Side-chain preferences of a minibinder against an SRPBCC family protein

The target is an SRPBCC family protein from Bacillales, possibly a single domain of it. Its binding site spans helices, strands and loops, and mixes aromatic and aliphatic side chains with charged ones.

Target sequence: MKELGVYRFEEIIEVPIKDLFDYLNKDEHVLKWNSMIVENIYEGSEDDIGEGSIVTTVQKIDKKVYSFEAELIEYKPPYRATMKTKTKEGTSITRYRLTPVGNSTKLEVEASLIPSNWFYKILVKLTGWASKYVFDEQYKNFVTYVYEQENSIDEASNKNPQKEYMNS

Starting binder, 82 residues long: MPSFLKKMSKDELKAILKLLDIAESNYDSDDESTEEILEKRRSSGGSSGRSSSSQFALFSLFQPSPIPSTIEAKREVKKLLQ

Predicted complex (target, then binder):
């Protein structure tokens, strides 16, 4: 079956690439901004993760809990990652790309589905528009969370604003 | 809201809603059982702490299934049928 585009996101976020990658992928952040993920389970530590790693993601979607096994088929931190998930409905593929833009980062996300049959192909074509509303809200929550964390850091730095001012 | 949905007749919207109901029924058949199994394994604790840790949330922005989109589409179609 043909790969069908489901969702795209592109924003320039005023955070350096390594920091943004951490906000995007570290548990201490993700569980705070992502409303669907209950937990992720995988073998080994975060440092052991690479291409071929399997992550079991447990997600709560509309009062029900689902488990998906996702394979990391490309992993080039902090620049790129690709996850592939095989389900009864088809094969889901999500591609991330982070590009430095000065002290900021351009984040690009592309999500697609290869339907397993004709029924799910029709379903994806009929509901693809709804993915925008669901995941725009998730990425809005992410971006809001990132800037809230950055403001907290700035407030801590503001305890010594004259030190920075005097040095310039 | 897509403009093609706003142009559909009530009969067409009802047909779409039926298709979405069928898809949702397929999603529901086994997934609460999965939660119960995973929950029991975690609440027993002990030796599985590393592999069951919530400290590793890699690539949380990916979309592993069409379930959220189906649920959202169903909600919007129901609004049009009111």
């Amino acid at each position: 079956m043909k790969e069908l585009g489901v969702y795209r996101f592109e924003e320039i976020i005023e955070v350096p690439i390594k920091d943004l990658f951490d906000y995007l992928n570290k548990d201490e952040h993700v569980l705070k901004w992502n409303s669907m993920i209950v937990e992720n389970i995988y073998e080994g530590s975060e440092d052991d993760i690479g291409e071929g790693s399997i992550v079991t993601t447990v997600q709560k979607i509309d009062k029900k809990v689902y488990s998906f096994e996702a394979e990391l088929i490309e992993y080039k931190p902090p620049y790129r990652a690709t996850m592939k998930t095989k389900t009864k409905e088809g094969t889901s593929i999500t591609r991330y790309r982070l590009t430095p833009v000065g002290n900021s980062t351009k984040l690009e996300v592309e999500a697609s589905l290869i339907p397993s049959n004709w029924f799910y192909k029709i379903l994806v074509k009929l509901t693809g528009w709804a993915s925008k509303y669901v995941f725009d809200e998730q990425y809005k929550n992410f971006v809001t969370y990132v800037y809230e964390q950055e403001n907290s850091i700035d407030e801590a730095s503001n305890k010594n604003p004259q030190k920075e001012y005097m040095n310039s | 809201m897509p403009s093609f949905l706003k142009k559909m007749s009530k009969d067409e919207l009802k047909a779409i809603l039926k298709l979405l109901d069928i898809a949702e029924s397929n999603y529901d058949s086994d997934d609460e059982s999965t939660e119960e199994i995973l929950e029991k394994r975690r609440s027993s604790g002990g030796s599985s702490g590393r592999s069951s840790s919530s400290q590793f949330a890699l690539f949380s922005l990916f979309q592993p299934s069409p379930i959220p989109s189906t649920i959202e589409a169903k909600r919007e179609v129901k609004k049009l049928l009111q």

Every structure here, like every reported gain, loss or neutral effect, is a computational estimate rather than a measurement. Each step applies one or more swaps to the incumbent, the best design so far.

One would expect the first variant, R50K/Q55D/L61Y, to bind about as tightly as the starting design. In the binder's loop, Leu61 only grazes the target, whereas the larger Tyr61 rests against target Leu24, Trp33, Asn34 and Tyr139. Binder positions 50 and 55 remain peripheral. The added contact brings no evident net benefit, and the swaps are dropped.

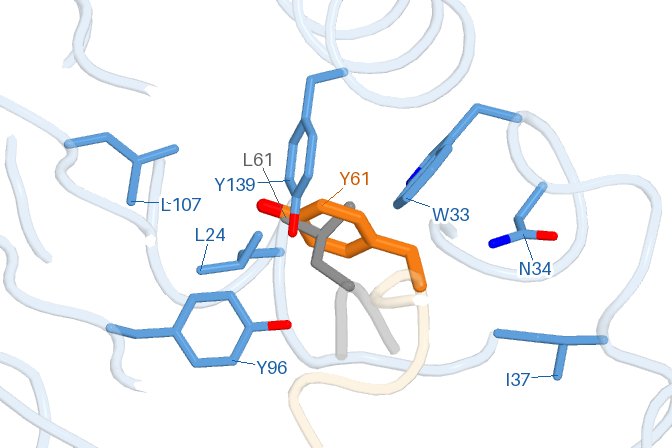
L61Y among target residues including Leu24, Trp33, Asn34 and Tyr139, with the old side chain gray, the new one orange and the target's residues blue. Each close-up shows one of several predicted models, with close polar atoms joined by dashes; the text counts only contacts that most of the models share.

With L5E/A23S/P66T, predicted binding stays put. Binder Thr66 adds hydrogen bonds to target Glu89 that proline cannot donate, and Ser23 keeps alanine's contacts with target Phe119 and Leu123. Binder Glu5, however, gives up leucine's contact with target Trp129. Gain and loss may cancel, and the starting design stands.

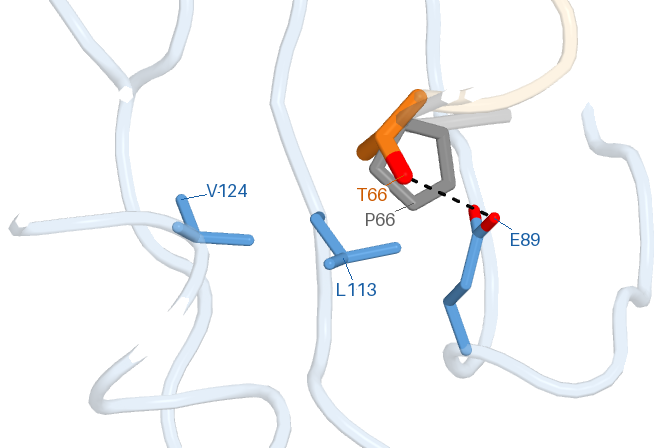
P66T beside target Glu89, Leu113 and Val124.

The L58Y/L61P change seems to help in the model. Binder position 58 moves from target Asn25 to Ile49 and Tyr75, suitable partners for an aromatic ring. Binder Pro61 merely brushes target Ile37, so any contribution may come from restricting the loop's shape. Neither swap can be credited alone, and both enter the new incumbent.

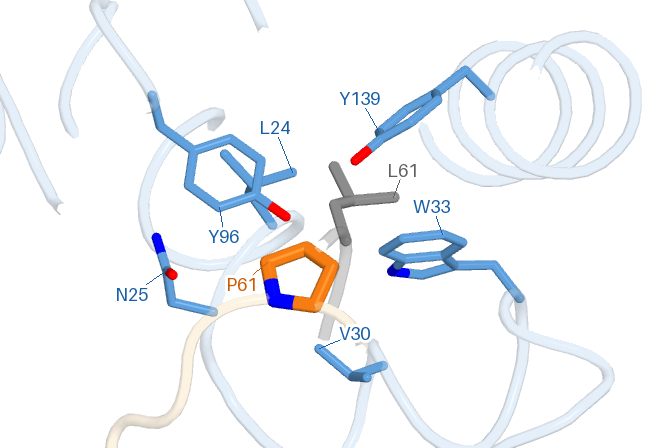
L61P with surrounding target residues, including Leu24, Asn25, Trp33 and Tyr96.

Modeling suggests that the binder loses affinity upon D28E/D30V/S60Q. Binder Glu28 lacks aspartate's salt bridge to target Lys88, and Val30 keeps a backbone bond to target Val65 but forfeits the hydrogen bonds to Ser67. The pose shifts, and these polar losses may outweigh the new hydrogen bond from binder Gln60 to target Asn25. The incumbent is retained.

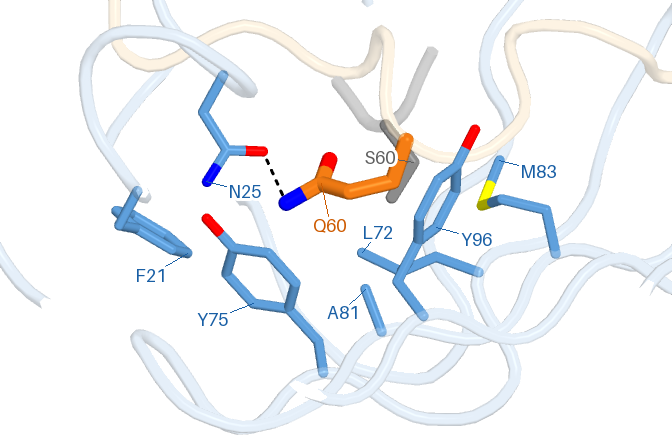
S60Q near target Asn25, Ala81 and Tyr96.

By the calculations, Y27P appears neutral, and it is not kept. Binder Tyr27 lies against target Glu89, while proline finds no lasting partner. Contacts gained elsewhere, including a salt bridge from binder Arg41 to target Glu39, may compensate. Proline is perhaps tolerated because this position is near the end of the binder's second helix.

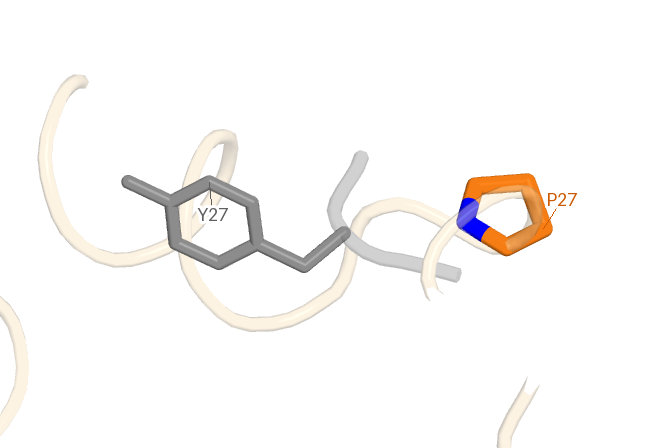
Y27P, with the old binder laid onto the new pose and no target residue near enough to draw.

The I67L variant would be expected to bind about as tightly as the incumbent. From the binder's fourth helix, leucine still reaches target Ile61 and Tyr66, though no longer Phe68. This hydrophobic patch apparently accepts either branching pattern, and isoleucine stays.

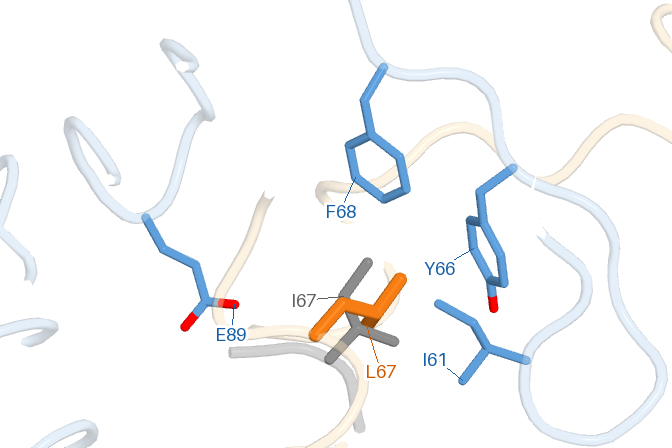
I67L beside target Ile61, Tyr66, Phe68 and Glu89.

When T34A/E72F is made, predicted binding goes down. In the incumbent, Thr34 of the third helix skims target Val38 and Val65, and Glu72 of the fourth lies on target Ala130 and Val134. The variant cannot be placed reliably on the target, so contacts do not explain the loss or identify the swap responsible. Both are discarded.

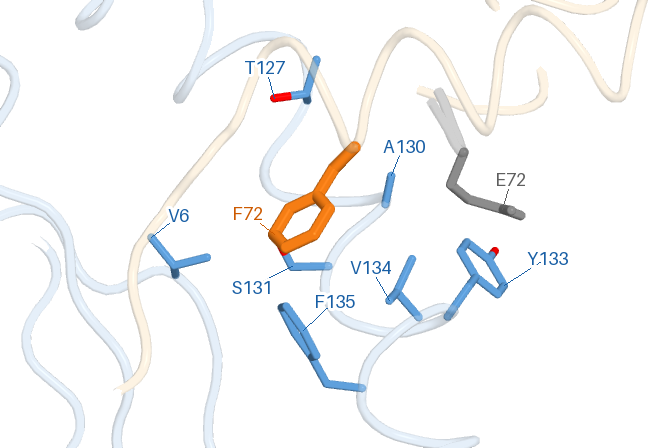
E72F, with the variant laid onto the earlier design's pose, near target Ala130, Tyr133 and Val134.

The D28Y/Q55R change seems to hurt computed binding and is set aside. Binder Tyr28 leans on target Lys64 in place of aspartate's salt bridge to Lys88, while binder position 55 stays marginal. Both variants that replace Asp28 lose this bridge and fare worse, suggesting that it matters in this pose, although neither isolates it.

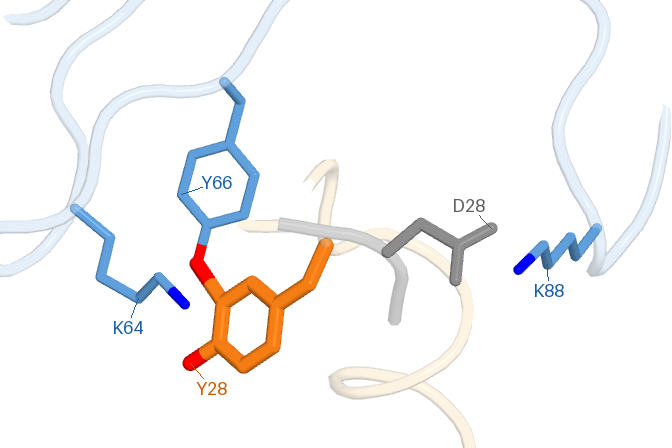
D28Y with target Lys64, Tyr66 and Lys88.

Modeling indicates that the binder gains affinity upon L19Y/D31I/E32V. Its acidic loop residues 31 and 32 have no stable partners in the incumbent. In their place, Ile31 lies against target Lys64 and Tyr66, and Val32 against target Val65, Tyr66 and Ser67, pairing backbone to backbone with Val65. Beta-branched residues favor extended conformations and plausibly suit this target strand. Binder Tyr19 keeps leucine's contact with target Phe119. The pose also shifts, and the three swaps are carried forward with their contributions unresolved.

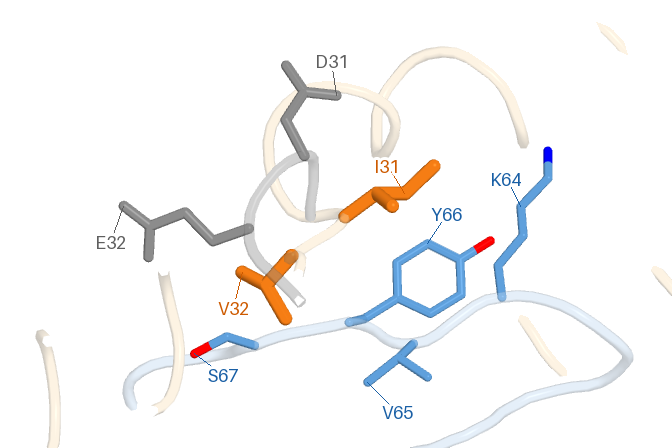
E32V and D31I alongside target Lys64, Val65, Tyr66 and Ser67.

In the calculations, A23P appears to compromise binding severely. Binder Ala23 makes only glancing contact with target Glu89 and Leu123, yet the variant has no dependable pose and is rejected. Since serine is tolerated here in an earlier step, the likely cause is proline's disruption of the backbone, deeper within the second helix than position 27.

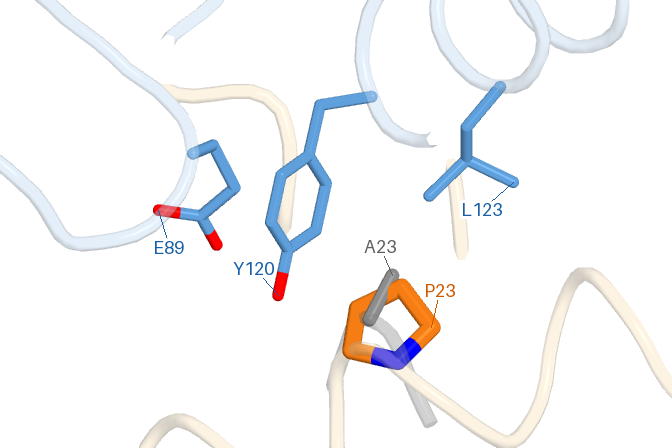
A23P near target Glu89, Tyr120 and Leu123.

One would expect N26E/I71H to bind more weakly than the incumbent. Binder Glu26 trades asparagine's hydrogen bond with target Tyr120 for a salt bridge to Lys88, and binder His71 adds a hydrogen bond to target Asp62. These look favorable, but binder Glu24 loses its bridge to target Lys64, and binder Tyr27 leaves target Tyr66 and Phe68. Those indirect losses may dominate, and neither swap is kept.

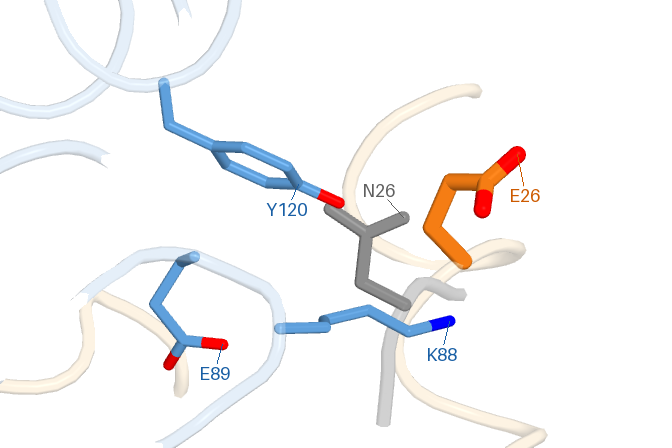
N26E beside target Lys88, Glu89 and Tyr120.

With P64M, predicted binding rises sharply. Pro64 of the binder's loop sits on target Gln59 and Phe68, whereas methionine reaches Tyr7, Thr94, Ala111, Phe135 and Tyr139 of the target, with a backbone hydrogen bond to Thr94. Its long, flexible side chain probably fills a largely hydrophobic pocket, and removing proline may let the loop settle as the pose shifts. This gain belongs to a single swap, which joins the incumbent.

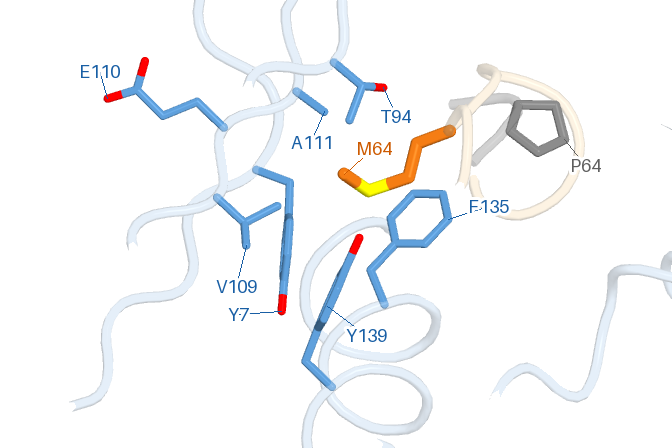
P64M among target residues including Tyr7, Thr94, Ala111, Phe135 and Tyr139.

The D30Y/K40M/S47K change seems to help modeled binding. Binder Tyr30 preserves a backbone bond to target Ser67, adds packing against Tyr66 and Thr87, and hydrogen-bonds to the backbone of target Lys88. Binder Met40 settles on target Ile41, a nonpolar match. Binder position 47, previously free, now pairs its backbone with target Tyr42 and bonds to that of Gly44. Any of these could contribute, and all three swaps are adopted.

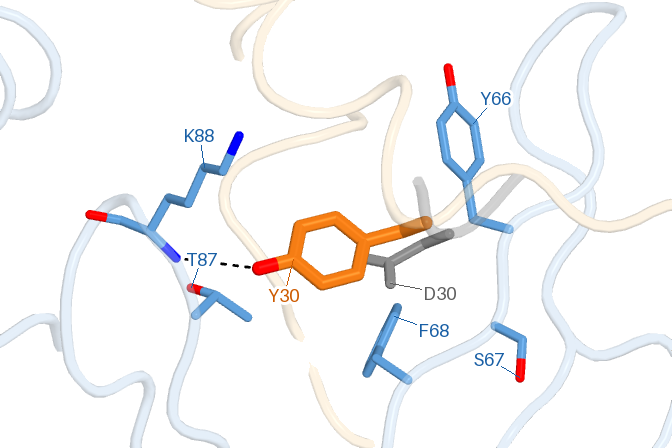
D30Y with target Tyr66, Ser67, Phe68, Thr87 and Lys88.

Modeling suggests that the binder retains its affinity upon E72H. Histidine keeps glutamate's contacts with target Ala130 and Val134 and adds Trp129 and Tyr133, to no clear advantage, so glutamate remains. A negative charge thus seems dispensable here, making its removal a doubtful explanation for the earlier T34A/E72F result.

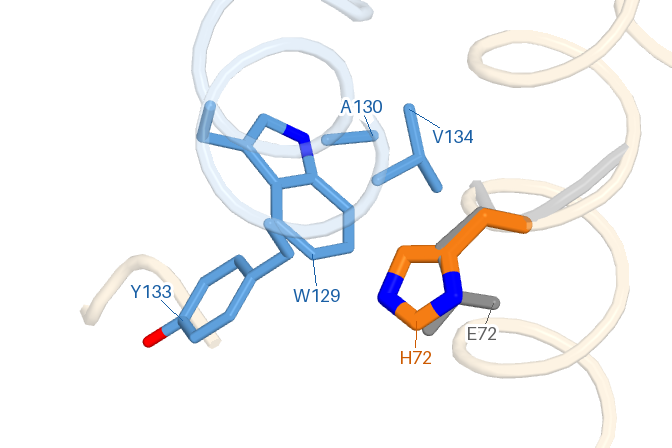
E72H against target Trp129, Ala130, Tyr133 and Val134.

As computed, I67L/T70V appears to be neutral. Binder Leu67 matches isoleucine's contacts with target Ile61 and Tyr66. Binder Val70, with a methyl in place of threonine's hydroxyl, sits more firmly on target Leu123, but the salt bridge from binder Glu24 to target Lys64 disappears, possibly offsetting this. The incumbent is unchanged.

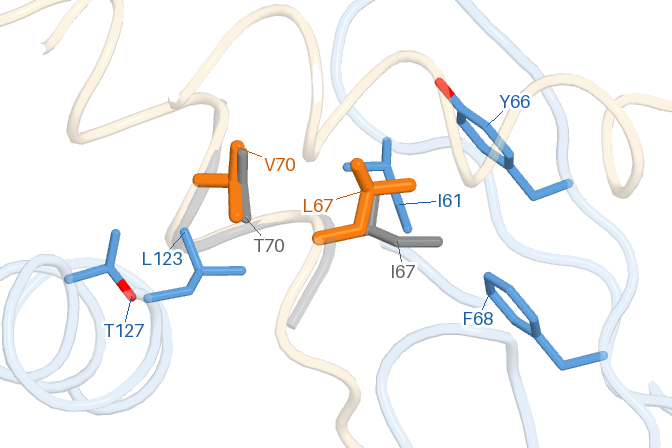
I67L and T70V with target Ile61, Tyr66, Phe68, Leu123 and Thr127.

The best design overall carries L19Y/D30Y/D31I/E32V/K40M/S47K/L58Y/L61P/P64M. It is predicted to bind far better than the starting design, and its interface is modeled with confidence.

Final sequence: MPSFLKKMSKDELKAILKYLDIAESNYDSYIVSTEEILEMRRSSGGKSGRSSSSQFAYFSPFQMSPIPSTIEAKREVKKLLQ

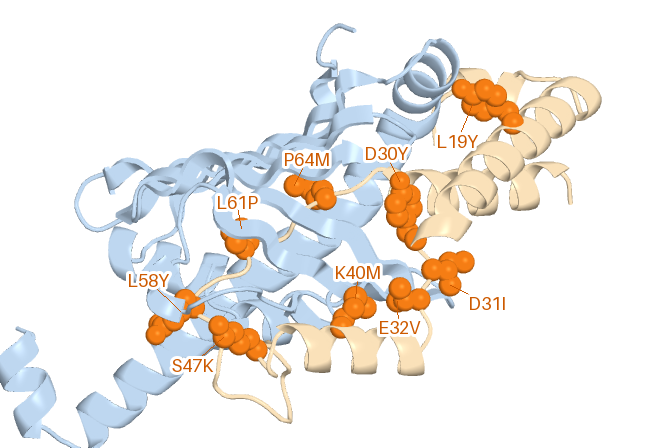
The whole final complex, with the target pale blue, the binder pale orange and side chains that differ from the start as orange spheres.

The predictions most clearly favor a long, flexible hydrophobic side chain, methionine, at binder position 64, reaching toward target Tyr7, Phe135 and Tyr139. Binder Phe59, Pro61, Phe62 and Gln63 extend this loop interface. On the evidence of grouped swaps, the predictions also favor tyrosine at binder position 30 and beta-branched nonpolar residues at 31 and 32, along the target strand around Tyr66. Binder Met40 and Lys47 similarly engage target Ile41 and Tyr42, and backbone pairing accompanies side-chain packing in both regions. Binder Tyr19 covers the hydrophobic target helix bearing Phe119 and Leu123, while position 67 accepts isoleucine or leucine against target Ile61 and Tyr66.

The predictions disfavor proline at binder position 23 above all, where a small residue compatible with a helix serves. Less specifically, they disfavor N26E/I71H, T34A/E72F and the combinations that replace binder Asp28, although its salt bridge is absent from the final interface. Extra contact alone, as with binder Tyr61 or His72, is no assurance of better predicted binding.